Client: I want to learn what makes a minibinder better against a chalcone isomerase domain-containing protein from Alcaligenes, starting from a 65-residue design. These are the two sequences.

Target: MFTPRCAALILSLSLGLPAAQAATVANVTVPDTVTVEQQSLKLNGAGLRKKVVFDVYVAALYTASPSQDAEAIIQSPGPHQIRLVLKRDLDAQTLIDALKDGIHNNLTDPEKQELDSVIKQFEDLMRQVGEAKEGDVVVLDMHTPQVKILFNDKTLGELSHPDLTPALLKIWLGKKPAQESLKKALLGLS
Starting binder: QNMTLEEYQEFLKENVDKFDYSDFTFYVRIALRNLNEEDRKKFKEFVKKYEPLFAEQRKEKEARQ

Predicted structure:
């Protein structure tokens, strides 16, 4: 009688269940899926934002179909989510200044003019963050032309502009990203 | 994460030549947030001698706003 239960060895190895895996970066665990407009999005990648000597936040990017192609993600209408989990206490203006610099570094002068009003509205909504603490979460839910901003699961507001999603994504995925190693991590390349 | 006044001063002194304006303003804001009221006054005074290094970058950033 030759029913080799040794085949169980191979099956336990092929339990390579696709991880519904949470990623842990710098002791921050981000979810493996999120919901935007009742659509389930998958973790595209996550990484640590450092500035000077400081850890600033862990970023996670969520897309409907994970991709390593930054331009494809930037040009997609979504839905997408950027999730920022703070690694330290920050005031809102510090975060706003960094996000605004990231937007402006990746836009031409005509694009800055076109987006000036909606970027100012984005900054105004972000001021509601006030004094943020380590572990606080900023979320950008993006589905062109809409962008919704949340802080610790509270909606701060929603903006509408056809070019706002790509402008925001370029902060992390553009040709002049906030941090090259973070861009690679968000794309699943590191 | 909770550096002393002396540690903030020494790190800035040793590294400011590698900062751009964004690094400088970010560093100073973090230091002032973490220091008590007395040390905050001392650090603000200490930082003044480095501000001229960033004068042109500050003008450029203000012009964008």
């Amino acid at each position: 009688m030759f029913t080799p239960r040794c085949a169980a060895l191979i099956l336990s190895l092929s339990l390579g269940l696709p991880a519904a895996q949470a990623a842990t970066v710098a002791n921050v665990t981000v979810p493996d899926t999120v919901t935007v407009e009742q659509q389930s999005l998958k973790l595209n990648g996550a990484g640590l934002r450092k500035k000077v000597v400081f850890d600033v936040y862990v970023a996670a990017l969520y897309t409907a179909s994970p991709s390593q192609d930054a331009e494809a993600i930037i040009q997609s209408p979504g839905p997408h989510q950027i999730r920022l989990v703070l690694k330290r206490d920050l005031d809102a203006q510090t975060l706003i200044d960094a996000l605004k610099d990231g937007i402006h570094n990746n836009l031409t002068d005509p694009e800055k003019q076109e987006l000036d009003s909606v970027i100012k509205q984005f900054e105004d909504l972000m001021r509601q963050v006030g004094e943020a603490k380590e572990g606080d979460v900023v979320v950008l839910d993006m589905h062109t032309p809409q962008v919704k901003i949340l802080f610790n699961d509270k909606t701060l507001g929603e903006l509408s502009h056809p070019d706002l999603t790509p402008a925001l994504l370029k902060i992390w995925l553009g040709k002049k990203p906030a941090q090259e190693s973070l861009k690679k991590a968000l794309l699943g390349l590191s | 994460q909770n550096m002393t006044l002396e540690e903030y001063q020494e790190f800035l002194k040793e590294n400011v030549d590698k900062f751009d304006y964004s690094d400088f303003t970010f560093y100073v804001r973090i230091a002032l947030r973490n220091l008590n009221e007395e040390d905050r006054k001392k650090f603000k005074e200490f930082v003044k001698k480095y501000e001229p290094l960033f004068a042109e970058q500050r003008k450029e950033k203000e012009a964008r706003q």

Client: How does the starting design sit on the target?

Consultant: Mostly through its second helix. Binder Phe26, Tyr27 and Ile30 lie against target Phe54, with Phe26 also reaching Lys51, Val56, Leu90 and Thr94. Around them are charged pairs: binder Asp23 with target Lys51, Arg29 with Asp97, and Arg33 with Glu131, though Arg33 also sits near the like-charged Lys133. Phe11 on helix 1 covers target Val52 and Val53, and Lys61 and Arg64 on helix 3 both pair with Asp101. The structures and the effects of mutations discussed here all come from calculations on modelled interfaces, not from experiment.

Client: Take the variant with Phe11→Leu and Tyr27→Gln. How does it compare with the template?

Consultant: It is a poorer predicted binder, so the starting design remains the template. Leu11 keeps Val53 and gains Phe54 but loses Val52, while Gln27 still touches Phe54, as Tyr27 did. Binder Met3 also picks up Phe54. A likely reason is that a polar glutamine suits the aromatic Phe54 less well than tyrosine does, but the two mutations can't be separated.

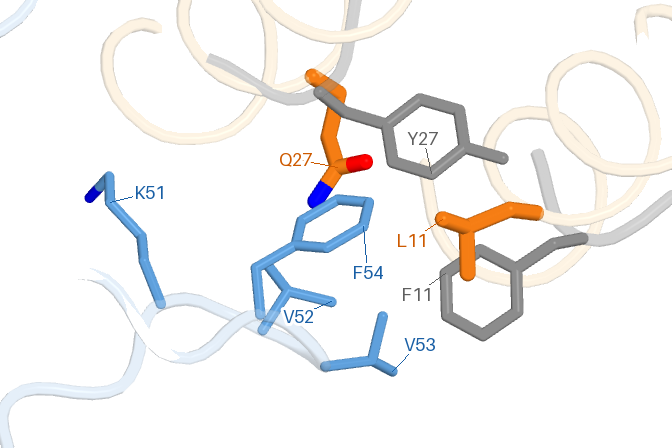
Phe11→Leu and Tyr27→Gln, with the old side chains in gray, the new ones in orange and target residues Lys51, Val52, Val53 and Phe54 in blue. In every panel, a dashed line is a polar contact in that particular model; the text goes by what most predictions agree on, which may be fewer bonds.

Client: Next, two neighbours on helix 2: Arg33→Val with Asn34→Asp.

Consultant: Together they are predicted to strengthen binding, and this variant becomes the template. Val33 gives up the salt bridge to target Glu131 and the awkward closeness to Lys133, and rests on Asp89 and Asp91 instead. Asn34 made only marginal contact with target Arg88, whereas Asp34 forms a salt bridge with it. That new pairing of opposite charges probably helps. Binder Arg29 also gains a salt bridge to Asp91.

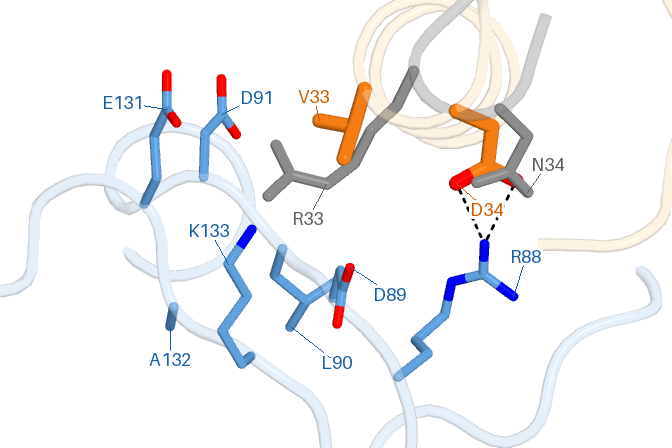
Arg33→Val and Asn34→Asp beside target residues Arg88, Asp89, Leu90, Asp91, Glu131, Ala132 and Lys133.

Client: With Val33 and Asp34 in the template, what do Asp23→Leu and Val33→Lys do?

Consultant: Computed binding goes down sharply, and the template is unchanged. Leu23 still lies on Lys51 and Val52 but can't form the salt bridge that Asp23 made with Lys51. Lys33 regains a salt bridge to Glu131. Nearby, Ser22 loses its hydrogen bond to Lys51. The lost charge pairing at position 23 is a plausible cause, and the new one at position 33 evidently doesn't make up for it.

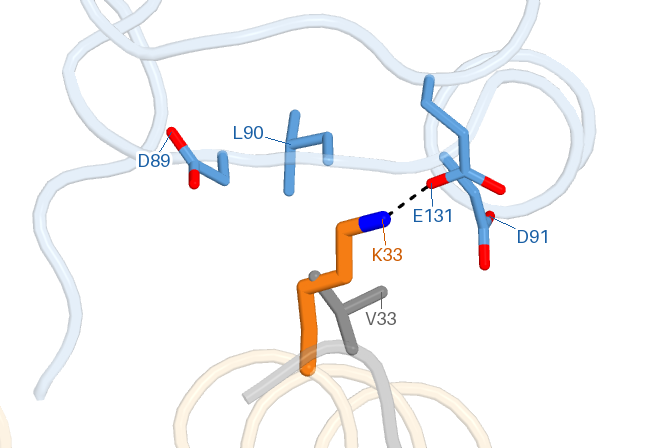
Val33→Lys with target residues Asp89, Leu90, Asp91 and Glu131.

Client: And Gln1→Ser combined with Tyr27→Val?

Consultant: This pair is predicted to be advantageous, and the variant is the new template. The contacts don't readily say why. Residue 1 has no steady contact with the target before or after, and Val27 only grazes Val52 and Phe54, where Tyr27 lay firmly on Phe54. Elsewhere, Tyr8 gains a hydrogen bond to Arg88 and Phe11 now reaches Phe54, but Arg29 loses its salt bridge to Asp91. Perhaps the smaller valine lets its neighbours settle closer.

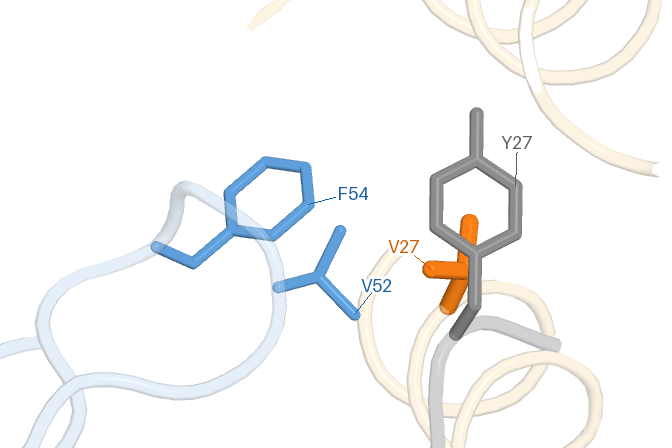
Tyr27→Val with target residues Val52 and Phe54.

Client: On that template, consider Phe11→Leu with Ile30→Val.

Consultant: The variant is a poorer predicted binder, and the template stays. Leu11 touches the same residues as Phe11 did: Val52, Val53 and Phe54. Val30 keeps Phe54 but loses Arg88. Both new side chains are smaller, so they probably cover less of this greasy patch, though the shares of the two mutations are unknown.

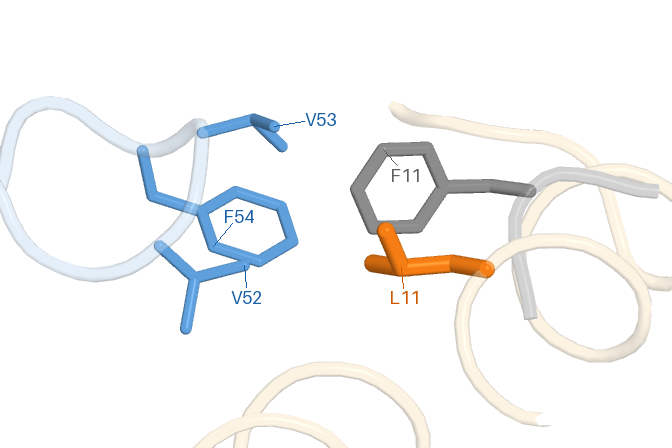
Phe11→Leu with target residues Val52, Val53 and Phe54.

Client: What about Asp23→Gly and Val33→Leu?

Consultant: The pair is predicted to be strongly damaging, so nothing is carried forward. Gly23 has no side chain to pair with Lys51 and barely meets it or Val52. Leu33 actually touches more than Val33, adding Leu90 and Glu131 to Asp89. Tyr8 loses both Phe54 and its hydrogen bond to Arg88. Losing the charge at position 23 is the likelier culprit, but that remains an inference.

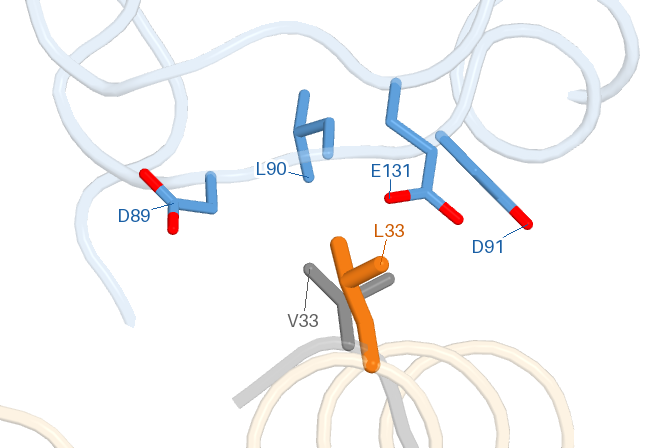
Val33→Leu with target residues Asp89, Leu90, Asp91 and Glu131.

Client: Then Asp17→Gly, on helix 1, with Ile30→Val.

Consultant: Computed binding falls a long way, and the template holds. Residue 17 has no steady contact with the target in either form, and Val30 still lies on Phe54 and Arg88. The visible losses are next door: Tyr8's hydrogen bond to Arg88 and Phe11's contact with Phe54. These contacts don't account for so large a drop.

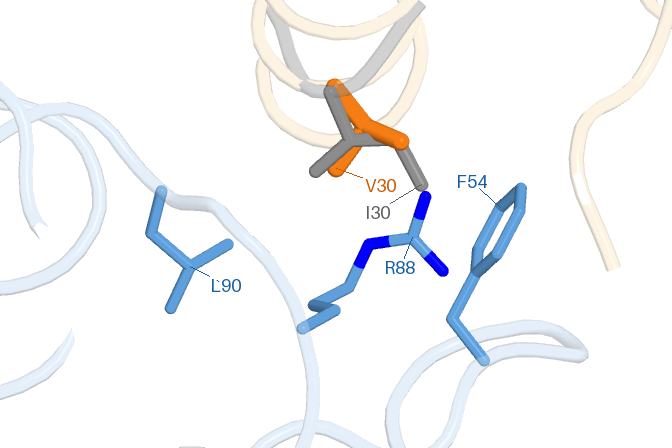
Ile30→Val with target residues Phe54, Arg88 and Leu90.

Client: Val27→Tyr and Asp34→Asn would put the original residues back at both positions. How does that variant do?

Consultant: It is predicted to weaken binding, and the template keeps Val27 and Asp34. Tyr27 regains its firm contact with Phe54. Asn34 is left with only a slight touch on Arg88 and Asp89; it escapes the like charge of Asp89 but gives up the salt bridge to Arg88. The loss of that charge pair offers a reasonable explanation, although the tyrosine may contribute too.

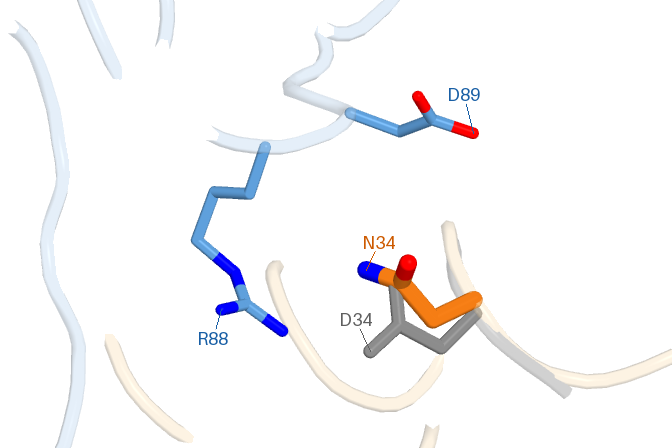
Asp34→Asn with target residues Arg88 and Asp89.

Client: Asn15→Lys and Lys59→Ala change helices 1 and 3. What happens there?

Consultant: The variant is a far poorer predicted binder, and it is set aside. Neither residue has a steady contact with the target in the template, and the model can't place the altered binder reliably, so there are no new contacts to interpret. The cause stays open.

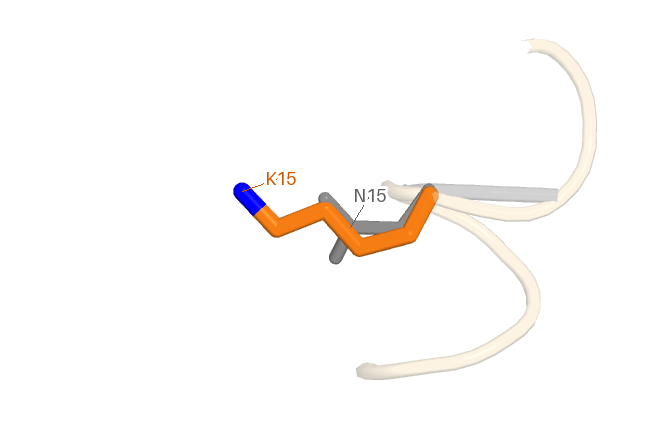
Asn15→Lys laid onto the earlier design's pose, where no target residue is close enough to be drawn.

Client: Now Phe11→Leu with Asp23→Asn.

Consultant: This one is predicted to be damaging, to a plain rather than a large degree, and the template is kept. Leu11 holds Val53 and Phe54 but loses Val52. Asn23 stays on Val52 and swaps the salt bridge to Lys51 for a hydrogen bond. A neutral partner probably serves the positive lysine less well than aspartate does, though Leu11 may share the blame.

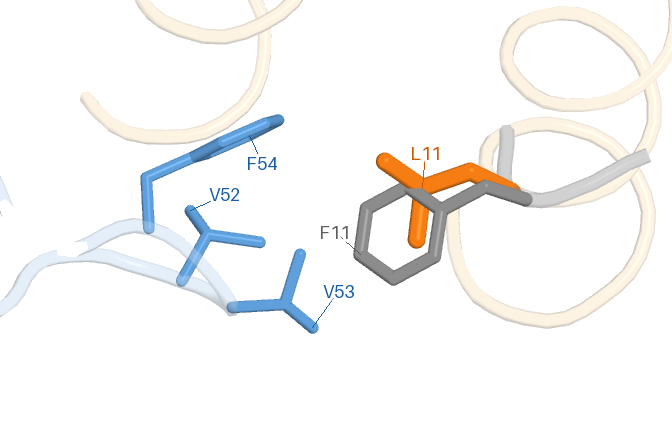
Phe11→Leu with target residues Val52, Val53 and Phe54.

Client: And Asp23→Ile with Phe26→Tyr?

Consultant: Binding is predicted to weaken, and the template doesn't change. Ile23 retains Val52 but has no charge to offer Lys51. Tyr26 keeps Lys51, Phe54 and Thr94 while losing Val56. Met3 and Phe11 also let go of Phe54. The missing salt bridge is a fair suspect, and the variant can't tell us how much the tyrosine matters.

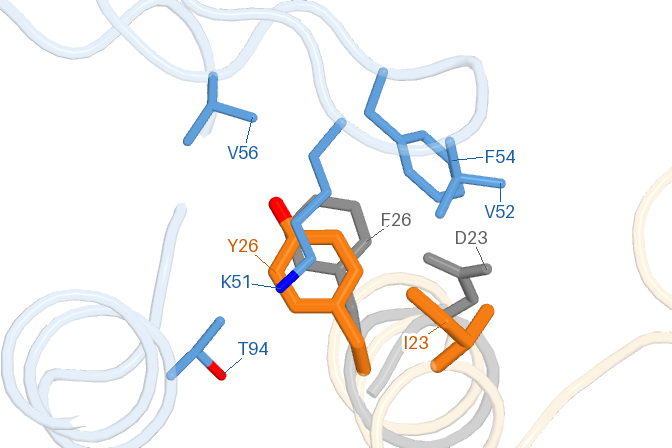
Phe26→Tyr and Asp23→Ile with target residues Lys51, Val52, Phe54, Val56 and Thr94.

Client: Consider Ile30→Arg and Gln65→Lys.

Consultant: Computed binding drops heavily, so the template stands. Ile30 lies on Phe54 and Arg88, and Gln65 only brushes Lys100. For the variant, the modelled placement is too uncertain to read any contacts. Each mutation brings a positive charge towards a positive target residue, Arg88 or Lys100, which may be part of the trouble.

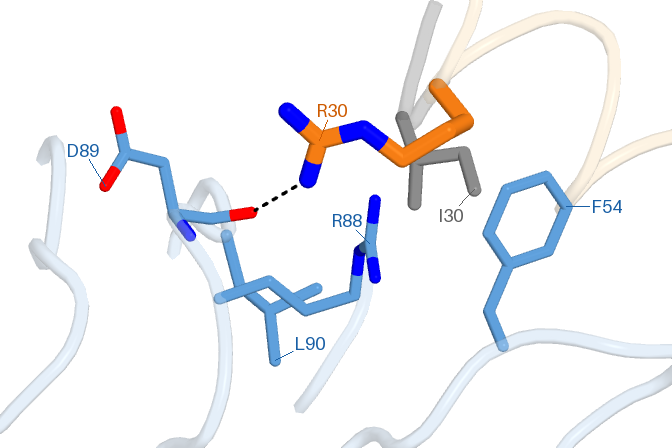
Ile30→Arg with target residues Phe54, Arg88, Asp89 and Leu90.

Client: What about a tyrosine there instead, as Ile30→Tyr, together with Val33→Lys?

Consultant: That is also predicted to be badly damaging, and the template remains. On paper the contacts look good: Tyr30 keeps Phe54 and Arg88 and adds a hydrogen bond to Arg88, while Lys33 reaches Leu90 and Asp91 and forms a salt bridge with Glu131. Against that, Tyr8 loses its own hydrogen bond to Arg88. The listed contacts don't explain the size of the fall.

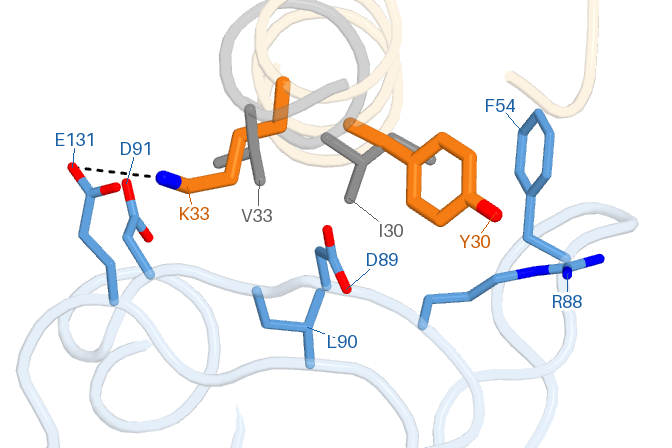
Val33→Lys and Ile30→Tyr with target residues Phe54, Arg88, Asp89, Leu90, Asp91 and Glu131.

Client: Phe11→His with Lys61→Ser?

Consultant: The variant is a much poorer predicted binder, and the template is retained. His11 keeps only Val53, losing Val52 and Phe54, and Ser61 has no steady contact where Lys61 held a salt bridge to Asp101. The more polar histidine probably suits the greasy patch less, and a charge pair is gone as well, so either mutation could matter.

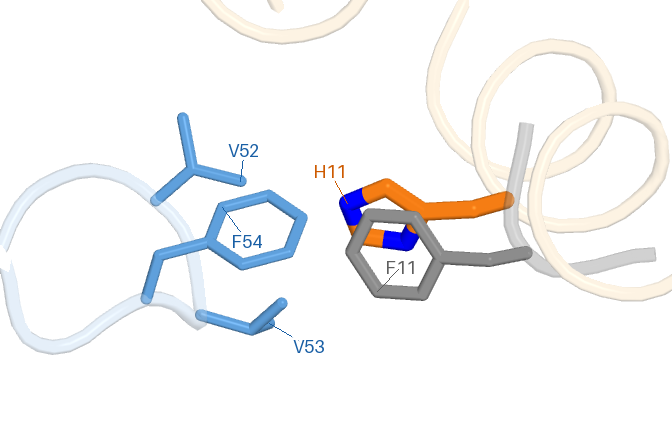
Phe11→His with target residues Val52, Val53 and Phe54.

Client: And Met3→Ala with Phe11→Trp?

Consultant: Predicted binding is far weaker, and the template is unaltered. Ala3 loses Met3's contact with Phe54. Trp11 stays on Val52 and Val53 but also loses Phe54, and Tyr8's hydrogen bond to Arg88 disappears. Alanine is probably too small to replace methionine, while the larger tryptophan brings no visible gain.

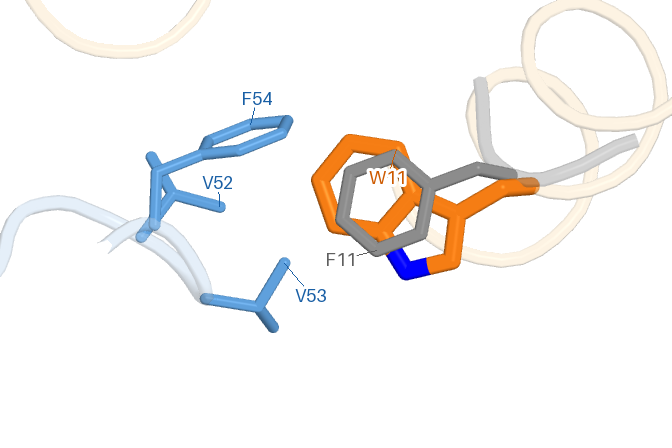
Phe11→Trp with target residues Val52, Val53 and Phe54.

Client: Which design stands as the best overall?

Consultant: The template that carries Arg33→Val, Asn34→Asp, Gln1→Ser and Tyr27→Val. It is a far better predicted binder than the starting design, though whether it binds in reality is unknown.

Best design: SNMTLEEYQEFLKENVDKFDYSDFTFVVRIALVDLNEEDRKKFKEFVKKYEPLFAEQRKEKEARQ

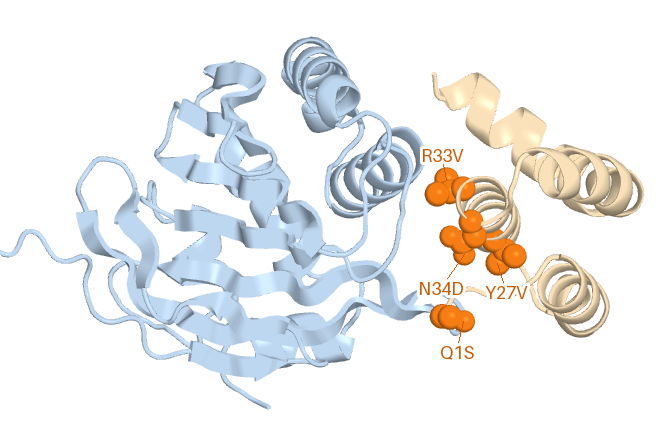
The whole final complex, with the target in pale blue, the binder in pale orange and the side chains that differ from the start as orange spheres.

Client: So what does this target want from a binder?

Consultant: The predictions favor a greasy centre ringed by matched charges. Around target Val52, Val53 and Phe54, they favor phenylalanine at position 11: leucine, histidine and tryptophan all accompany poorer results, though always alongside a second mutation. Isoleucine at 30 fits the same pattern, with valine, arginine and tyrosine each in a losing pair. Phe26 is the broadest greasy contact, but its one test came with a change at Asp23.

For charge, they favor aspartate at 23 facing Lys51, since every variant without it does worse, even with asparagine's hydrogen bond. Aspartate at 34 facing Arg88 is supported both when it arrives and when it is removed, each time with a partner mutation. Lys61 facing Asp101 and Arg29 facing Asp97 look worth keeping, on thinner evidence: Lys61 is changed only once, in a pair, and Arg29 never.

Small valines are favored at 27 and 33. At 33, lysine's salt bridge to Glu131 never accompanies a gain, so an added contact is no guarantee of better predicted binding. What to avoid is removing the charge at 23, placing a positive charge against Arg88, and assuming that residues away from the interface, such as Asn15, Asp17 and Lys59, are free to change.